Side-chain changes in a minibinder against the ParE toxin

Let's begin with a phenylalanine. It stands on a helix of our target, the ParE toxin of the type II toxin-antitoxin system parDE from Weeksellaceae, and side chains of an 85-residue minibinder gather around its ring. Every structure and outcome here is a computed prediction, untested by experiment.

Here is the target: MNYEIEFLIPAAEEFEEAISWYEDKKIGLGFEFAHEIEEYLSLIENNPYLFEKHQDKYNLHKVPLVRFPYSIIYWIDDDKKIIYIDAILHAKRKPKFE

And here is the starting binder: MSDELAEKIRRKFEKAVKTGSEEAIEEFIDLLRKQGFTEERLYNIKEFLKLKIYRLAWFILNAVLRKRGLSDEQSEKFKEVIKSQ

Folding the sequences together gives this model.
């Protein structure tokens, strides 16, 4: 079974923001982050159901990275054989104070 | 986005991906620079091409081009470049 991965625009923007953040801290670190993302995308592409659902109502899957405090949020369109990357989400982001 | 501009970008992207040559990558980056891509974004795309992580270069490129009006049909032609690599 050959699934394709597509980044939704907001996920691509979050991805670029994370790269920029890490590059500002240390040259090359953003690409270490990107490399780990790519490794997980390859795992997801080859076995879309490898990682557990995060929320039942949308069939969302959540994959935390090991080295970086980010998670890949994705869902699967089995009819089209497309895996949509919904977000590249920072795990420790605090909600705004009221 | 016009078909002419989209195809011009796709052809240079395809050449950069298929050859992997520094010259082809620079020609592609120069084309994107003329289209108003920021130097930060160009650096990221260039590094992904140099690292041969072509789908990540594509995801960034596609997000920008879609916001500039790249159609679904035009976008699919770019994806075919990646599938063969």
């Amino acid at each position: 079974m050959n699934y394709e991965i597509e980044f939704l625009i907001p996920a691509a923007e979050e991805f670029e923001e994370a790269i920029s953040w890490y590059e500002d801290k240390k040259i090359g670190l953003g690409f270490e982050f990107a490399h780990e993302i790519e490794e997980y995308l390859s795992l997801i592409e080859n076995n879309p159901y490898l990682f557990e659902k995060h929320q039942d109502k949308y069939n969302l899957h959540k994959v935390p990275l090991v080295r970086f405090p980010y998670s890949i949020i994705y869902w699967i369109d089995d009819d089209k054989k497309i895996i949509y990357i919904d977000a590249i989400l920072h795990a420790k982001r605090k909600p705004k104070f009221e | 986005m016009s078909d002419e501009l989209a195809e011009k970008i796709r052809r240079k992207f395809e050449k950069a991906v298929k050859t992997g040559s520094e010259e082809a990558i620079e020609e592609f980056i120069d084309l994107l620079r003329k289209q108003g891509f920021t130097e930060e974004r160009l650096y990221n795309i260039k590094e992904f091409l140099k690292l041969k992580i072509y789908r990540l270069a594509w995801f960034i490129l596609n997000a920008v081009l879609r916001k500039r009006g790249l159609s679904d049909e035009q976008s699919e032609k770019f994806k075919e470049v990646i599938k063969s690599q």

That ring is the target's Phe31, and it meets Tyr43, Asn44, Glu47, Phe48 and Leu51 on the binder's third helix. The binder's fourth helix lies across target Phe15 and reaches several glutamates, while its fifth faces a target strand carrying Glu4 and Glu6. We compare each mutant with the reference, meaning the best design so far, beginning with the starting binder.

1. We first change binder Ile60 to Phe, in the fourth helix, and this is predicted to be strongly deleterious. Isoleucine rests against target Phe15 and Glu16; the ring keeps both and adds Ile19. Elsewhere, binder Phe48 loses target Phe15, and binder Arg55 trades its hydrogen bond to target Ser42 for contact with Glu38 and Leu41. The larger side chain probably crowds its neighbours out of position.

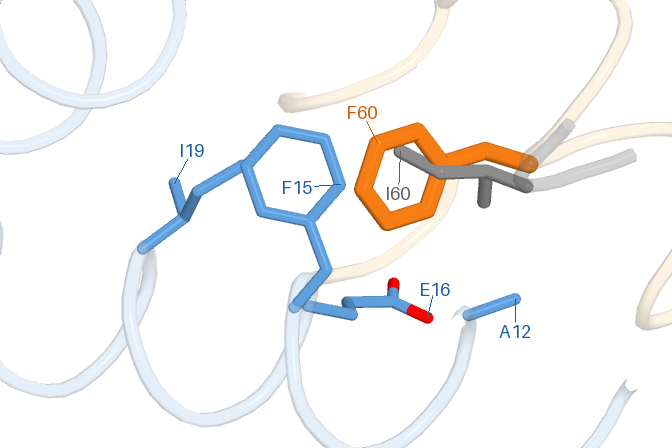
Binder Ile60 to Phe, with the old side chain gray, the new one orange, and target Ala12, Phe15, Glu16 and Ile19 blue. Each close-up shows one of several predicted models, with close polar atoms joined by dashes; the text counts only contacts that most of the models share.

2. Changing binder Phe48 to Asp, in the third helix, is predicted to weaken binding greatly. The phenylalanine covers a nonpolar patch of target Phe15, Ile19, Phe31 and Ala34. The mutant cannot be placed reliably on the target, so its contacts are unknown. A likely explanation is the cost of stripping water from a carboxylate on a surface that offers it no partner.

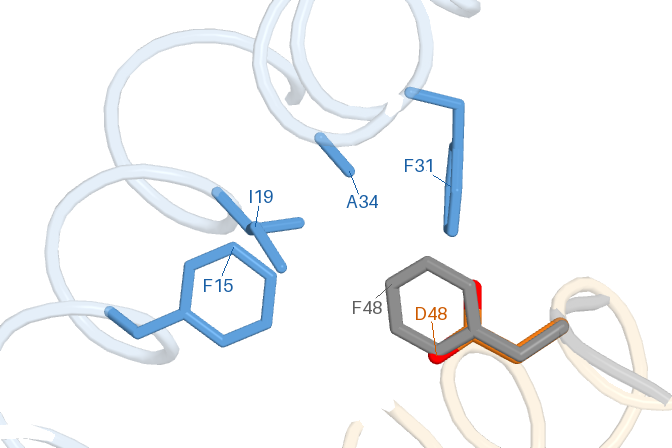
Binder Phe48 to Asp, laid onto the reference's pose, with target Phe15, Ile19, Phe31 and Ala34.

3. Now take binder Glu40 to Arg, also in the third helix, which is predicted to be beneficial. Glutamate hydrogen-bonds to target Ser20. Arginine lies against that serine, bonds to its backbone and forms a salt bridge with target Asp24, while binder Tyr43 gains contact with target Glu23. Replacing a negative charge beside these acids plausibly relieves repulsion. This mutant becomes the reference.

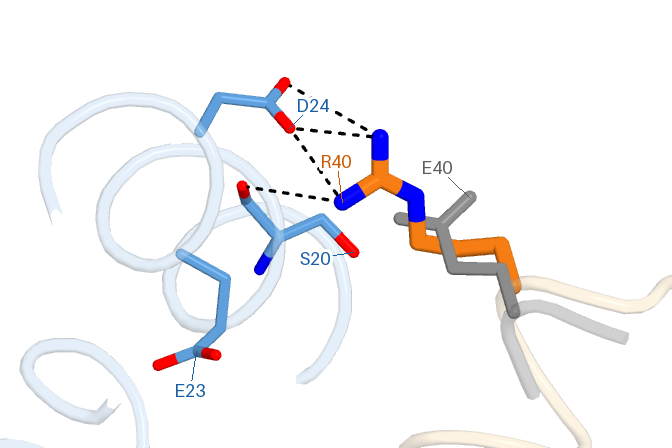
Binder Glu40 to Arg, beside target Ser20, Glu23 and Asp24.

4. With binder Arg55 to Tyr, in the fourth helix, the mutant is expected to be a much weaker binder. Arginine makes salt bridges with target Glu38 and Glu45 and a hydrogen bond to Ser42. Tyrosine finds no lasting contact, and the bridge from binder Arg40 to target Asp24 also disappears. A rigid, uncharged ring seems a poor substitute for a flexible cation on this acidic stretch.

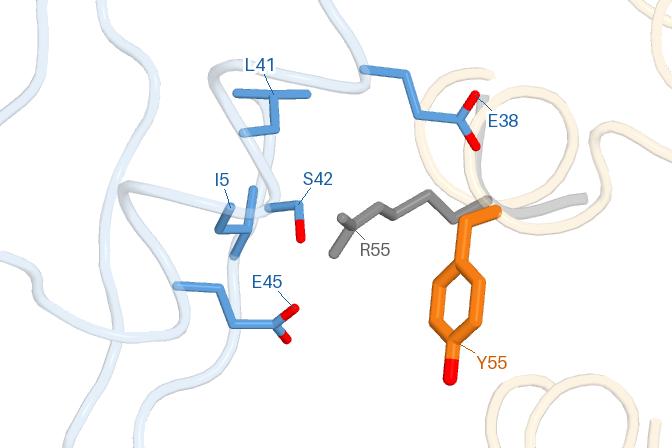
Binder Arg55 to Tyr, with target Ile5, Glu38, Leu41, Ser42 and Glu45.

5. Back in the third helix, binder Tyr43 to Gly is predicted to be neutral. Tyrosine hydrogen-bonds to target Glu23 and leans against it and Phe31, whereas glycine holds no persistent contact. Notice that a whole side chain goes with little consequence, which suggests that a residue can touch the target without contributing much. The reference keeps its tyrosine.

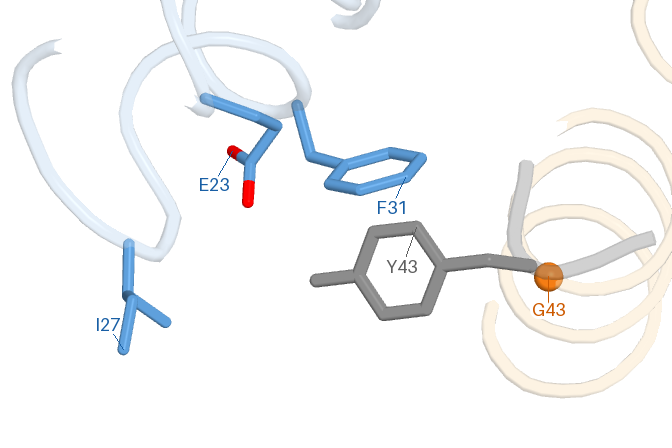
Binder Tyr43 to Gly, near target Glu23, Ile27 and Phe31.

6. Binder Leu56 to His, in the fourth helix, is predicted to be severely damaging. Leucine sits against target Phe15 and Ala34. Histidine keeps these, adds Glu38 and hydrogen-bonds to the Ala34 backbone. Around it, however, binder Phe48 and Ile60 lose target Phe15, and binder Ile53 loses target Glu38. A polar ring presumably disturbs this nonpolar cluster more than a hydrogen bond can repay.

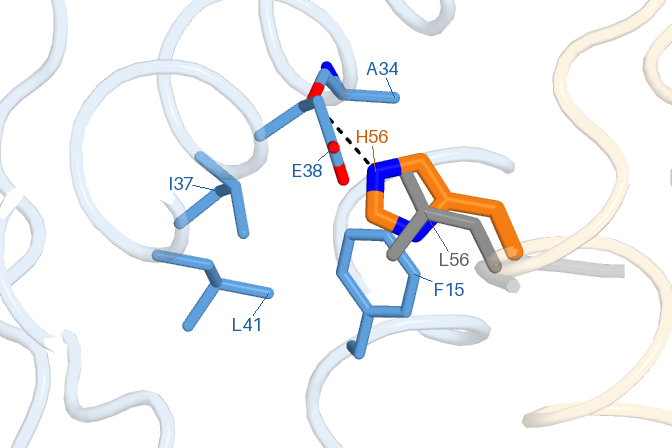
Binder Leu56 to His, among target Phe15, Ala34, Ile37, Glu38 and Leu41.

7. Over in the fifth helix, binder Lys83 to Arg is predicted to strengthen binding. Either residue forms a salt bridge with target Glu4, and binder Lys79 now gives up its own bridge to that glutamate. Arginine's broad guanidinium group may pair better with the carboxylate, although the contacts alone don't explain the gain. We carry Arg83 forward alongside Arg40.

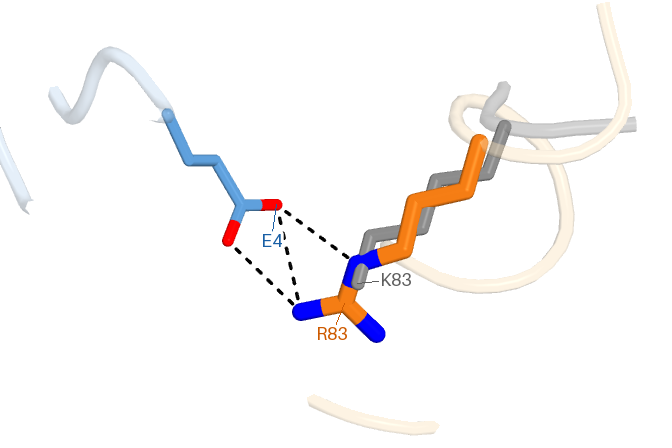
Binder Lys83 to Arg, with target Glu4.

8. Our next change, binder Tyr43 to Gln, is predicted to be harmless. Tyrosine's contacts with target Glu23 and Phe31 go, and glutamine, though able to form hydrogen bonds, settles on no partner. This agrees with the glycine mutant: the position appears to ask little of its side chain. The reference is unchanged.

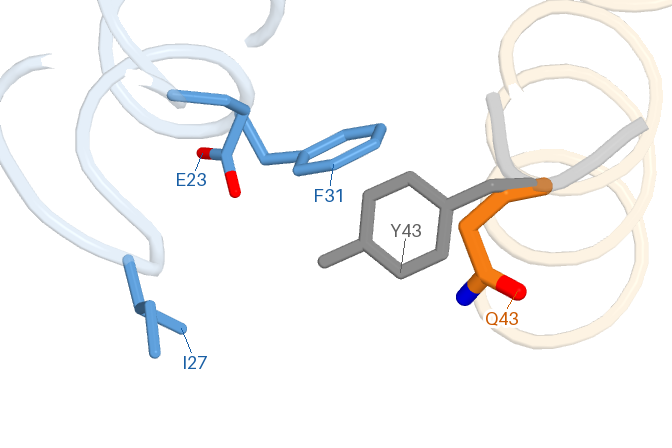
Binder Tyr43 to Gln, alongside target Glu23, Ile27 and Phe31.

9. What about binder Leu56 to Ala? It is predicted to be harmful, though less so than histidine. Alanine still touches target Phe15 but no longer reaches Ala34. Binder Phe48 and Ile60 also lose target Phe15, and binder Ala63 loses target Ile9. Despite gains elsewhere, such as binder Phe59 meeting target Leu41, a methyl group is probably too small to fill this space.

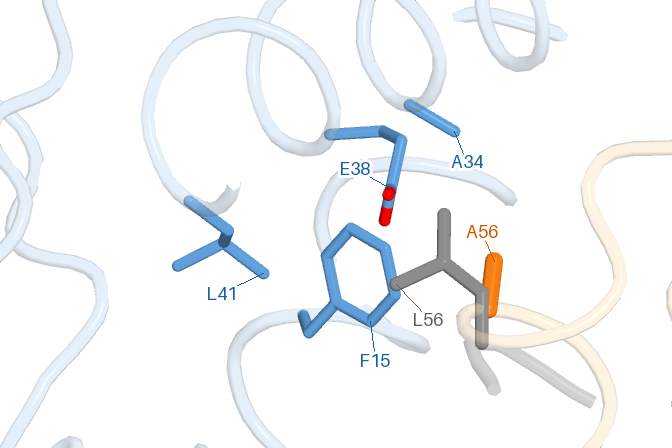
Binder Leu56 to Ala, with target Phe15, Ala34, Glu38 and Leu41.

10. In the third helix, binder Arg41 to Met is predicted to be tolerated. Arginine lies along target Glu16 and forms a salt bridge with it; methionine only grazes it. Meanwhile, binder Asn44 picks up hydrogen bonds to target Glu16 and Ser20, which may offset the missing bridge. With no clear gain, we keep Arg41.

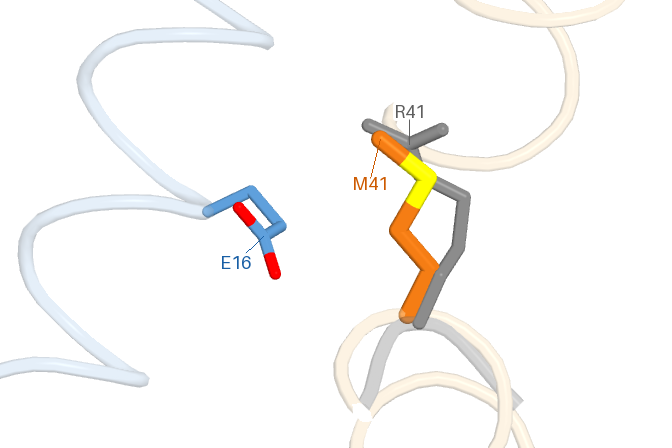
Binder Arg41 to Met, beside target Glu16.

11. Changing binder Phe48 to Leu is predicted to be advantageous. Where the ring touches target Phe15, Ile19, Phe31 and Ala34, leucine retains only Phe31. But binder Leu56 now reaches target Phe7 and Ile37, and binder Asn44 bonds to target Ser20, although binder Lys67 leaves target Ile9. Perhaps a smaller side chain that stays nonpolar, unlike aspartate, lets its neighbours settle more closely. Leu48 joins the reference.

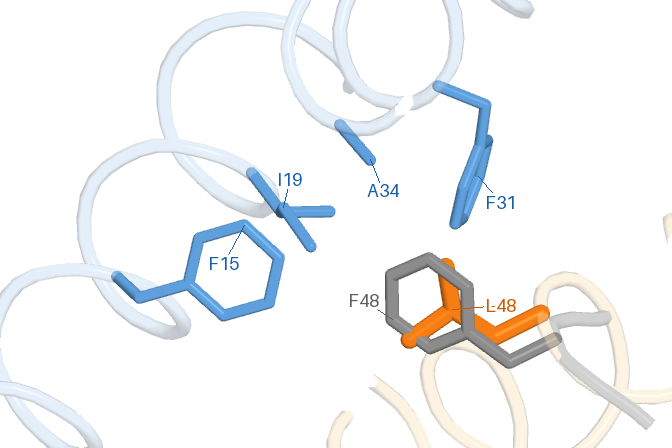
Binder Phe48 to Leu, among target Phe15, Ile19, Phe31 and Ala34.

12. In the fourth helix, binder Arg66 to Met is predicted to be neutral. Both side chains merely brush target Ile9, so this position probably lies too far toward the rim for its charge to matter. A close approach between like charges, binder Glu76 and target Glu6, disappears without evident benefit. Arg66 stays.

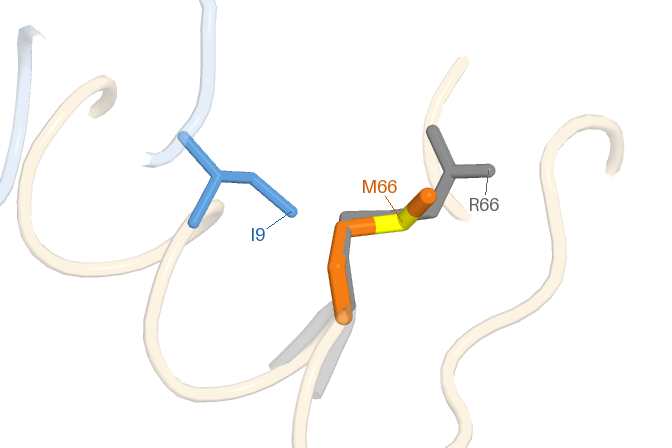
Binder Arg66 to Met, near target Ile9.

13. With binder Lys79 to Arg, in the fifth helix, the mutant is expected to bind about as well as the reference. The salt bridge to target Glu6 persists, and binder Glu76 again ceases to crowd that glutamate. Either positive side chain seems sufficient here, so the result at binder position 83 is no general rule. We retain Lys79.

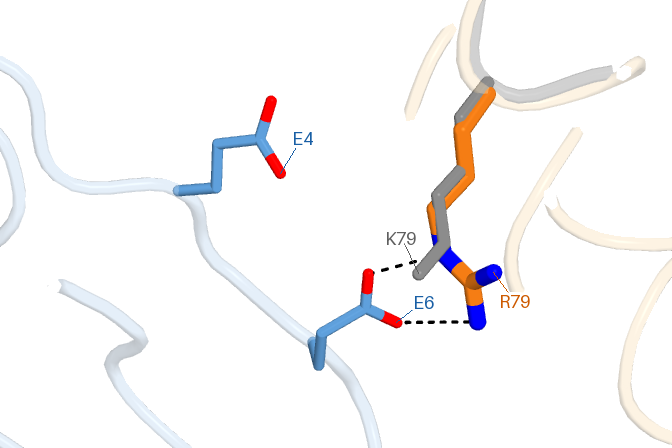
Binder Lys79 to Arg, with target Glu4 and Glu6.

14. Now consider binder Leu56 to Val, which is predicted to be tolerated. In the current reference, leucine contacts target Phe7, Phe15, Ala34, Ile37 and Glu38; valine keeps only Phe15. Binder Ile60 loses target Phe15, but binder Phe59 gains target Leu41, and binder Ile53, in a loop, shifts from target Glu38 to His35. Valine may supply just enough nonpolar bulk, though it has Leu48 beside it, which the alanine and histidine mutants lack. Leu56 remains.

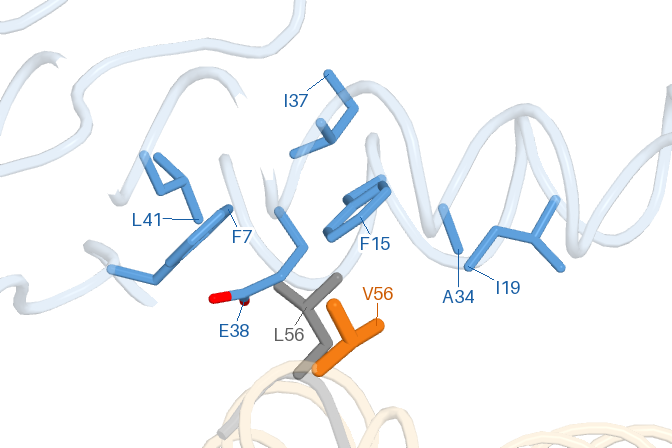
Binder Leu56 to Val, with target Phe7, Phe15, Ile19, Ala34, Ile37, Glu38 and Leu41.

15. Binder Arg40 to Ser is predicted to be harmless. Arginine's hydrogen bond to target Ser20 and salt bridge with Asp24 give way to a faint touch on Ser20. That the bridge is dispensable suggests the earlier gain at this position owes more to removing glutamate than to adding a positive charge. The reference keeps Arg40.

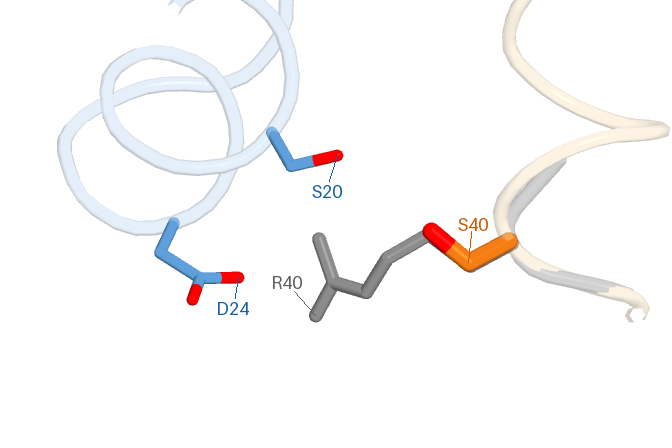
Binder Arg40 to Ser, beside target Ser20 and Asp24.

16. Changing binder Tyr43 to Leu is predicted to leave binding about the same. Leucine gives up tyrosine's hydrogen bond and packing with target Glu23, and only skims Phe31. Tiny, polar and nonpolar replacements thus all fare alike, as we might expect of a peripheral position. Tyr43 stays in place.

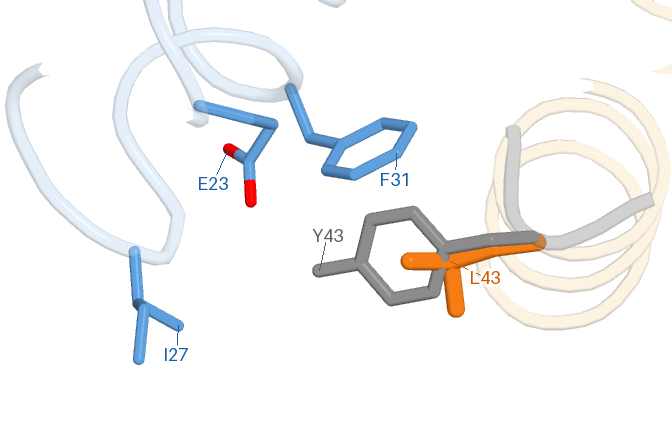
Binder Tyr43 to Leu, near target Glu23, Ile27 and Phe31.

The best design overall combines Glu40 to Arg, Phe48 to Leu and Lys83 to Arg. It is expected to be a much stronger binder than the start, and its interface is modelled with confidence.

Here is its sequence: MSDELAEKIRRKFEKAVKTGSEEAIEEFIDLLRKQGFTERRLYNIKELLKLKIYRLAWFILNAVLRKRGLSDEQSEKFKEVIRSQ

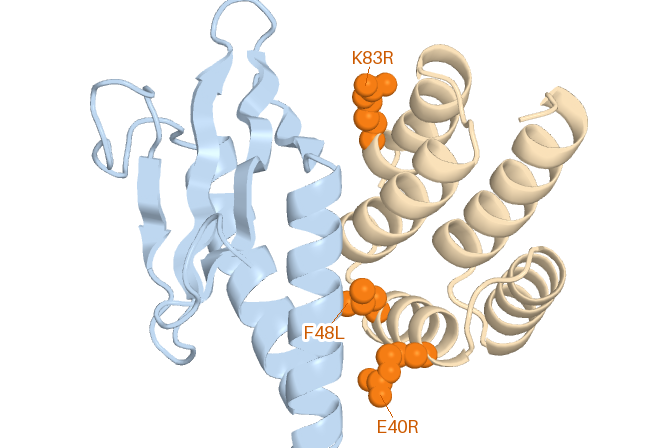
The whole final complex, with the target pale blue, the binder pale orange, and side chains that differ from the start as orange spheres.

So what does this target want from a binder? The predictions favor a well-fitted nonpolar centre over target Phe15, Phe31 and Ala34, carried by binder positions 48, 56 and 60. They prefer leucine to phenylalanine at 48, accept leucine or valine at 56, and prefer isoleucine to phenylalanine at 60.

Around that centre, they favor arginine at binder position 55, facing target Glu38, Ser42 and Glu45, and arginine at binder position 83, facing target Glu4. At binder position 40, arginine or serine serves. Binder positions 41, 43 and 66 accept the replacements tried, and 79 takes lysine or arginine.

What the predictions advise against in the binder is an acid at 40 or 48, a polar ring or very small side chain at 56, aromatic bulk at 60, and trading Arg55 for an uncharged ring. Above all, they favor central side chains that fit with their neighbours, even when a bulkier one would touch more of the target.